Designing a nanobody against acyl carrier protein

The target is acyl carrier protein from Pseudoalteromonas: MKNKQIIKELILIQNPSVDLSNEADFSSSFAELGLDSIDVMTIVLKIKRELGIDINDEQLSKLGTVSELIEFLDNK

The starting nanobody, numbered sequentially along its chain, is: QVQLQESGGGLVQAGGSLRLSCAASGRTSSIVVVAWFRQTPGKEREFVAAITWSDGTTLYADSVKGRLTISRGNAKNTVSLQMNVLKPDDTAVYYCAADVRRGGISFSYWGQGTQVTVSS

A model of the two together, with the target as the first chain:
Amino acid sequence: MKNKQIIKELILIQNPSVDLSNEADFSSSFAELGLDSIDVMTIVLKIKRELGIDINDEQLSKLGTVSELIEFLDNK
Amino acid sequence: QVQLQESGGGLVQAGGSLRLSCAASGRTSSIVVVAWFRQTPGKEREFVAAITWSDGTTLYADSVKGRLTISRGNAKNTVSLQMNVLKPDDTAVYYCAADVRRGGISFSYWGQGTQVTVSS
């Protein structure tokens, strides 16, 4: 996955205690990883800055897991 | 469970200022974050700013940084968006949105919107 490493880094910046060491961890929701809505919006803004990809609120509501976010970004 | 109502929109000349307000009612103790979004016709709704209900931590979109300020309002259960040095590109319907205690990645409650129009 092209964007897996950058998304992992962005998540760990927002919550350094998050465990993403296993592939199964990428099937977790953002809330299960301890990220609140400000954390998630911060990540979305950084994605726009670093990758040039906009994620609106409706699209974000349909991306339930970290792996779904990565797949969304990889298909852009 | 939470109702939000925006006010303060209107027509203003470029370079001018407006102050938007978002009043929350209902189960307001459940609110964790209040945010402002905006949308122009034919475009996707975009994030503007957010503030945590408890400690006042703020987040801003790059396009508004330094010009817009989100804060807790003077009235109980309100959030304000002070908008300075307005540009025609700031013309949009501005929506207040709230995220509640159970967390998540999306805002569950939305106001009806208030129009801001910036003329050149």

All structures and binding effects here are computed, not measured.

Problem: A colleague thinks Asp99Val+Phe107Leu lowers predicted binding relative to the starting nanobody, the current lead. Is that so?

Solution: Yes, predicted binding is weaker. In the lead's CDR3 loop, Asp99 hydrogen-bonds to target Ser37 and Phe107 packs against target Met41. Valine cannot make that bond and leucine offers less surface, so either could contribute. The variant has no reliable pose to inspect.

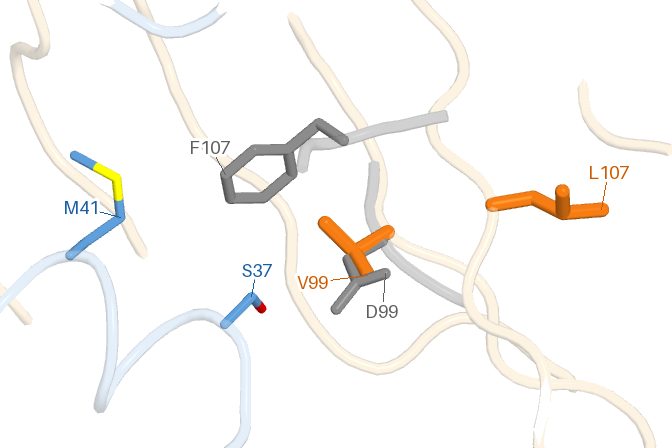
Asp99Val+Phe107Leu overlaid on the earlier pose near Ser37 and Met41, with old side chains gray, new ones orange and target residues blue. Each close-up shows one of several predicted models, with close polar atoms joined by dashes; only those that persist from model to model count as bonds in the text.

Problem: What is the binding verdict on Thr57Leu?

Solution: Unfavorable, with much weaker predicted binding. Thr57, in CDR2, only grazes target Ile38, and the leucine variant finds no dependable pose. So slight a contact does not explain the loss; threonine may instead support the loop's shape.

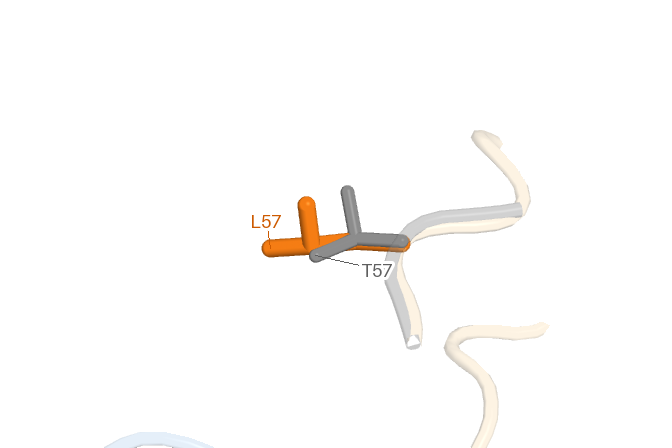
Thr57Leu overlaid on the earlier pose, with no target residue near enough to draw.

Problem: Is Ala50Val+Thr57Leu worth pursuing for binding?

Solution: No, it is predicted to bind far worse. Ala50 in CDR2 rests against target Ile38, but the variant cannot be placed with confidence. Thr57Leu causes a large loss alone, so this says little about valine at 50.

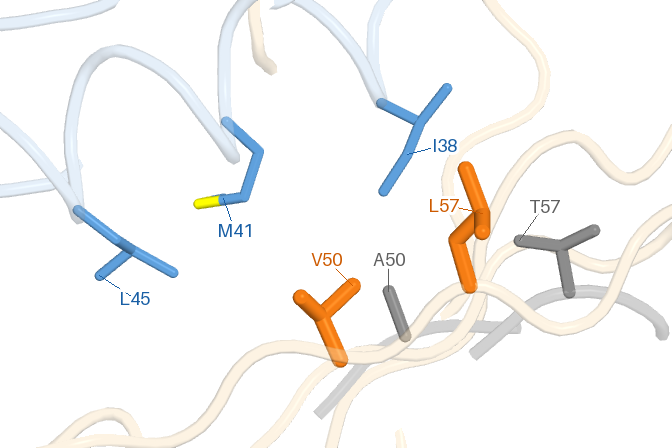
Ala50Val+Thr57Leu with target Ile38, Met41 and Leu45.

Problem: How does Ile105Trp+Phe107Asn stack up against the current lead?

Solution: Behind it in predicted binding. Ile105 in CDR3 nestles among target Phe30, Val40, Leu60 and Leu63. The variant docks differently, with Trp105 on target Pro16 and Asn107 making no lasting contact. Tryptophan may be too large for the original pocket, and asparagine is a poor partner for the greasy Met41.

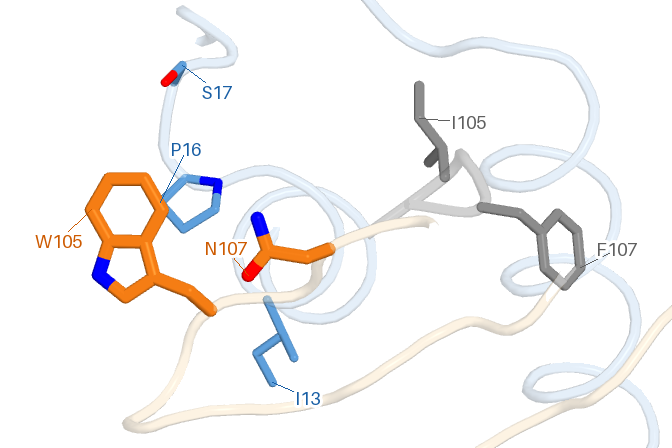
Ile105Trp+Phe107Asn with target Ile13, Pro16 and Ser17, the old binder overlaid on the new pose.

Problem: Does Asp99Tyr+Phe107Asn bind more poorly than the current lead, as a colleague expects?

Solution: Yes, far more poorly by prediction, and no trustworthy pose emerges. A bulky ring replaces the short partner of target Ser37, while a polar amide replaces the ring on target Met41. Their effects cannot be separated.

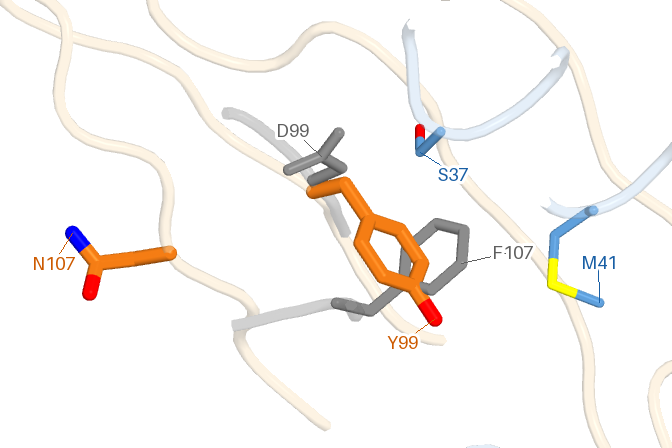
Asp99Tyr+Phe107Asn overlaid on the earlier pose near target Ser37 and Met41.

Problem: What is the verdict on Ser106Leu+Phe107Tyr?

Solution: Unfavorable: computed binding weakens, and the pose is uncertain. In the lead, these CDR3 neighbors lie against target Ser61 and Met41, respectively. Both changes add bulk, which this stretch may have little room for.

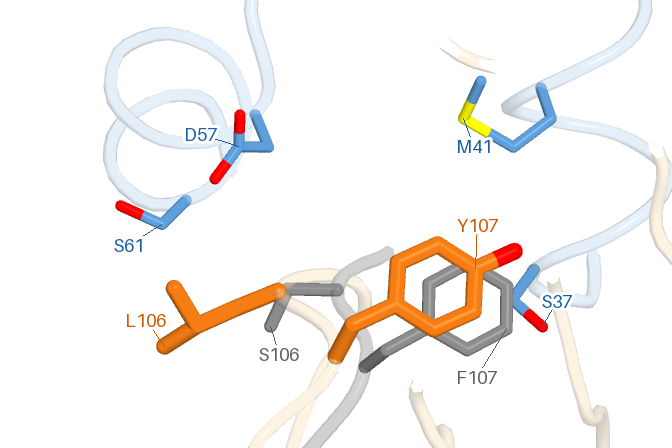
Ser106Leu+Phe107Tyr with target Ser37, Met41, Asp57 and Ser61.

Problem: Is Thr52His+Ile105Thr worth taking further?

Solution: Yes, it is predicted to bind far better and becomes the current lead. In CDR2, His52 keeps threonine's packing on target Ile38 and adds a hydrogen bond to target Asp36. Thr105 gives up isoleucine's packing on target Val40 and Leu63 but retains Phe30 and Leu60. It also hydrogen-bonds to the target backbone at Leu60 and Leu63, while its own backbone bonds to that of Ser61.

Threonine seems suited to a greasy pocket edged by backbone groups, since it carries both a methyl and a hydroxyl. Still, the gain belongs to the pair.

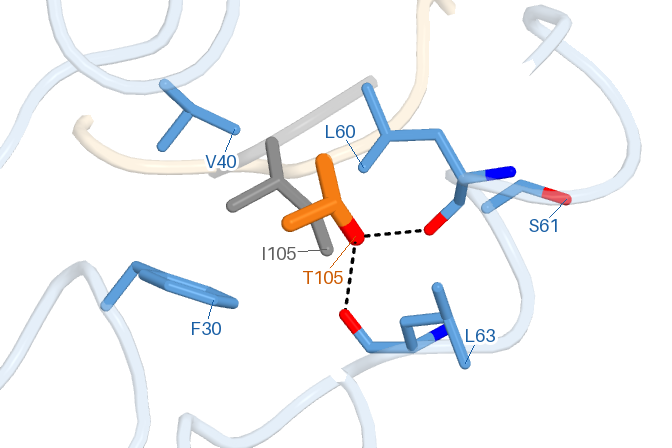
Ile105Thr with target Phe30, Val40, Leu60, Ser61 and Leu63.

Problem: How does Thr57Tyr+Thr105His compare with the current lead?

Solution: Far behind in predicted binding, with no settled pose. Histidine probably cannot reproduce the compact fit and backbone bonds of Thr105. However, Thr57, at the fringe of target Ile38, has already proved sensitive to a larger side chain, so tyrosine could be responsible too.

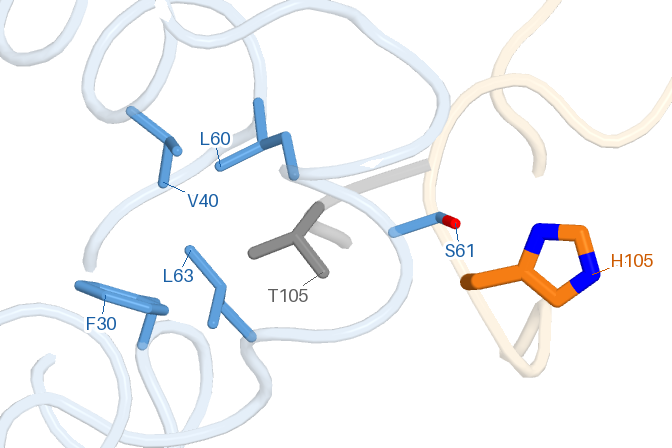
Thr105His overlaid on the earlier pose near target Phe30, Leu60 and Leu63.

Problem: A colleague suspects that Val33Ile binds less well than the current lead. Do the predictions agree?

Solution: Yes, modelled binding is weaker. Val33 in CDR1 packs on target Ile38. Isoleucine keeps that contact and reaches target Ser37, which also gains a hydrogen bond from the backbone of binder Gly104. These additions do not explain the loss, though the extra carbon may crowd the target helix.

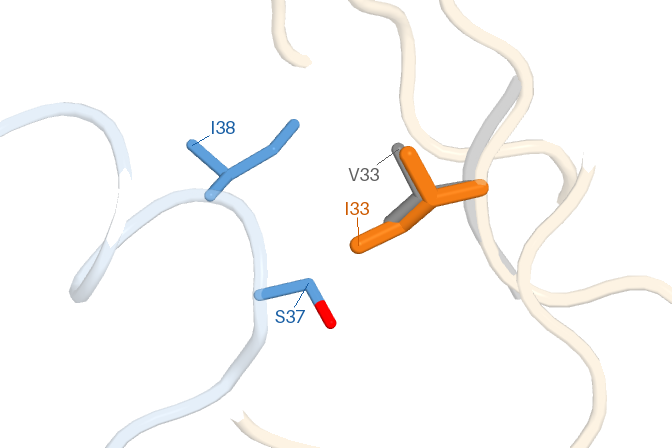
Val33Ile with target Ser37 and Ile38.

Problem: What is the binding verdict on Val33Ala+Ser106Gly?

Solution: Favorable: predicted binding strengthens, and this becomes the current lead. Ala33 still packs on target Ile38, while Gly106 drops serine's contact with target Ser61 and merely brushes Leu60. Binder Ala50 eases away from Ile38, and Thr105 loses its backbone bonds to target Leu60 and Ser61. Contacts alone cannot account for the gain. Less crowding or a more pliable CDR3 might, but neither change is isolated.

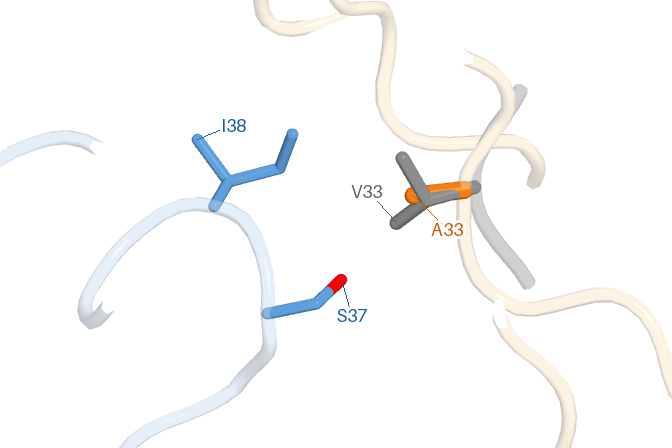
Val33Ala with target Ser37 and Ile38.

Problem: Is Asp99Ser worth pursuing?

Solution: Yes, it is predicted to bind better and is carried forward as the current lead. Ser99 preserves the hydrogen bond to target Ser37 without aspartate's packing against it, and binder Val32 now meets target Asp36. A small, neutral hydroxyl may supply the bond without the cost of placing a negative charge near that acidic residue.

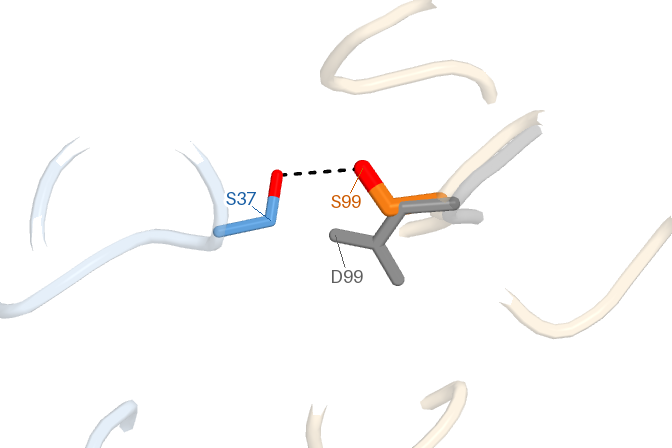
Asp99Ser with target Ser37.

Problem: How does Ala33Val+His52Phe stack up against the current lead?

Solution: Far behind in computed binding, and without a credible pose. Both positions pack on target Ile38 in the lead. Phenylalanine cannot make histidine's hydrogen bond to target Asp36, and valine restores bulk at 33. Either or both may matter.

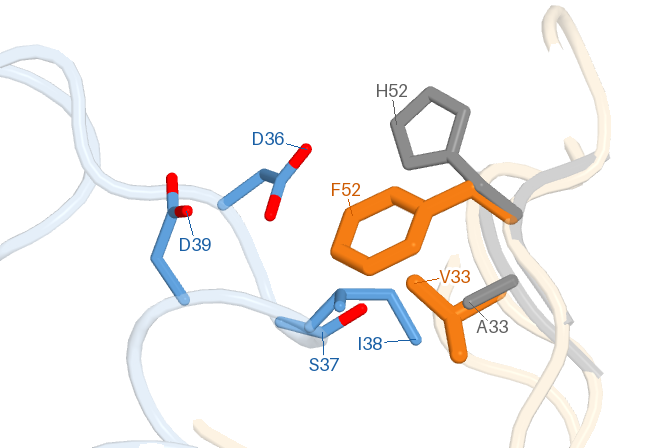
Ala33Val+His52Phe overlaid on the earlier pose near target Asp36, Ser37, Ile38 and Asp39.

Problem: Is a colleague right to expect poorer binding from Ala33Ser?

Solution: No, predicted binding is comparable, and the lead keeps alanine. Serine maintains the packing on target Ile38 and adds a hydrogen bond to target Ser37. That bond may only repay the cost of taking the hydroxyl out of water. Size seems to matter more than polarity here.

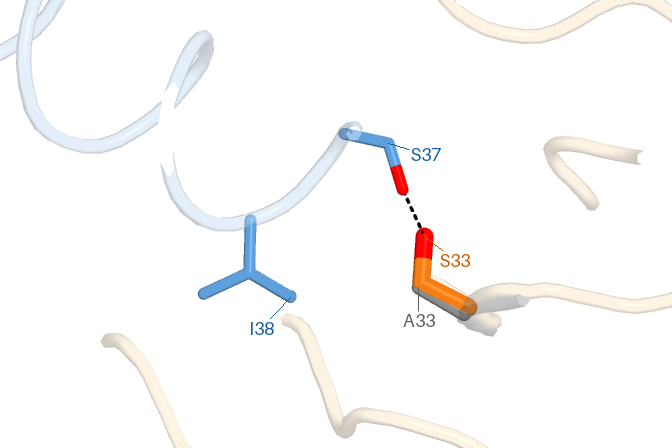
Ala33Ser with target Ser37 and Ile38.

Problem: What is the verdict on Ser99Thr?

Solution: Unfavorable, as predicted binding falls. Threonine keeps the hydrogen bond to target Ser37 and also presses against it, as aspartate did. The binder's Gly106 backbone gains a bond to Ser37, and Thr105 trades packing on target Phe30 for Leu63. Binder Val32 loses target Asp36. One added methyl appears enough to nudge the surrounding loops.

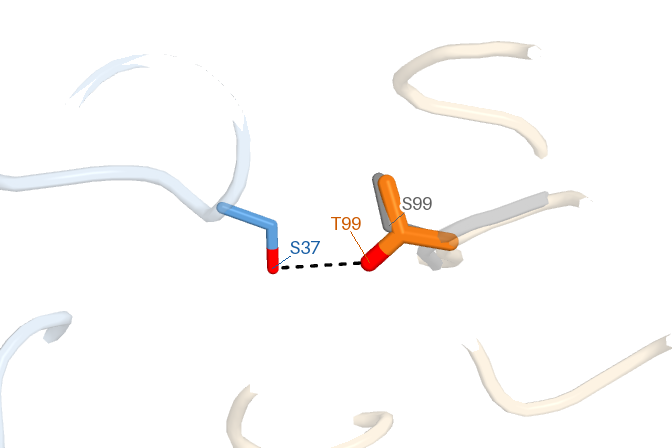
Ser99Thr with target Ser37.

Problem: Does Ser99His+Phe107Met merit pursuit for binding?

Solution: No, it is expected to bind far worse. The nanobody adopts a different pose, in which His99 leaves target Ser37 to pack on target Gln14 and hydrogen-bond to its side chain and backbone. Met107 finds no stable replacement for phenylalanine's contact with target Met41. Bulk at 99, loss of the ring at 107, or both may undo the original fit.

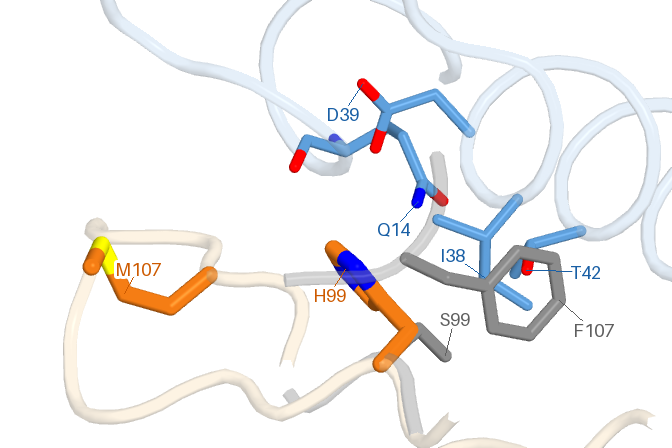
Ser99His+Phe107Met with target Gln14, Ile38, Asp39 and Thr42, the old binder overlaid on the new pose.

Problem: Where does Ala50Gln+Ser99Asp stand against the current lead?

Solution: Far behind it in predicted binding. Where alanine only skims target Ile38, Gln50 packs on it and hydrogen-bonds to the side chain and backbone of target Ser37. Asp99 bonds to and packs on Ser37, and Thr105 gains packing on target Leu63. But binder Val32 and His52 lose their links to target Asp36, and Ala33 loses Ile38. Restoring aspartate reverses an earlier gain, and glutamine may compound this by displacing its neighbors.

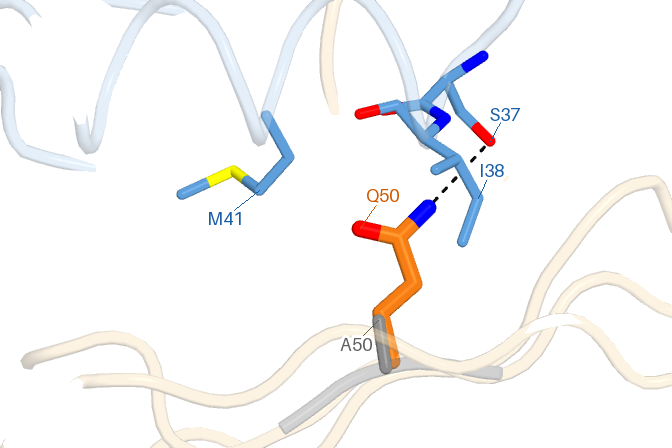
Ala50Gln with target Ser37, Ile38 and Met41.

Problem: A colleague believes Leu59Met+Gly106Ser weakens binding. Is that the prediction?

Solution: Yes, predicted binding is much weaker. In CDR2, Met59 retains leucine's contacts with target Met41, Thr42 and Leu45 and adds Ile38, while binder Phe37 gains Met41. Ser106 returns to target Ser61. Meanwhile, Thr105 shifts toward target Ala31 and Asp36, losing its packing on Leu60 and its bond to the Leu63 backbone, and binder Val32 loses Asp36. Dislodging Thr105 plausibly outweighs the new packing, though either change could be the cause.

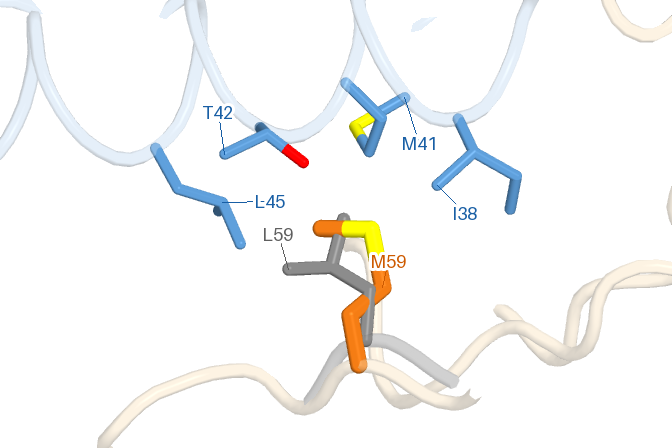
Leu59Met with target Ile38, Met41, Thr42 and Leu45.

The best design overall is Val33Ala+Thr52His+Asp99Ser+Ile105Thr+Ser106Gly, which has a confidently modelled interface and far stronger predicted binding than the start.

Its sequence is: QVQLQESGGGLVQAGGSLRLSCAASGRTSSIVAVAWFRQTPGKEREFVAAIHWSDGTTLYADSVKGRLTISRGNAKNTVSLQMNVLKPDDTAVYYCAASVRRGGTGFSYWGQGTQVTVSS

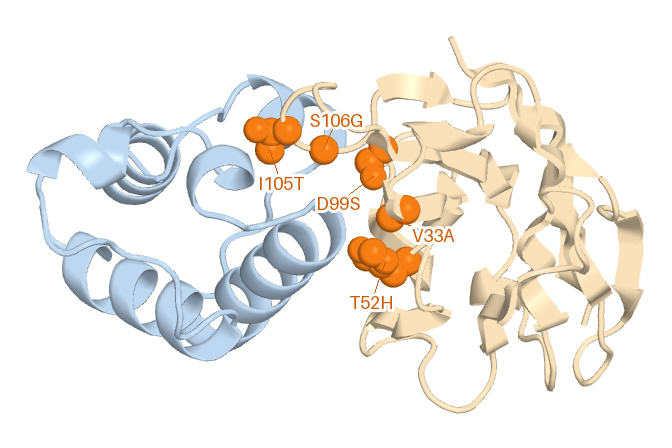
The final complex, with the target pale blue, the binder pale orange and side chains that differ from the start as orange spheres.

The predictions favor hydrophobic cover for the target helix bearing Ile38, Met41, Thr42 and Leu45, supplied by binder Ala33, Phe47, Leu59 and Phe107. The unchanged framework provides further anchors: Arg45 and Asp62 form salt bridges with target Asp57 and Arg49, respectively, Glu44 hydrogen-bonds to target Asn56, and Phe37 and Trp110 pack on target Asp57.

In the binder's loops, they favor well-fitted polar groups: serine at 99 for target Ser37, histidine at 52 for target Asp36, and threonine at 105 to pack on target Phe30 and Leu60 while bonding to the Leu63 backbone. Position 33 does best with alanine or serine, and 106 with glycine. The support for His52, Thr105 and Gly106 comes only from paired changes.

They disfavor added bulk at 33, 57 and 99, and extra contacts that displace existing ones. Every design that enlarges 50, 105 or 106, or replaces Phe107, also loses predicted binding, though always alongside another change.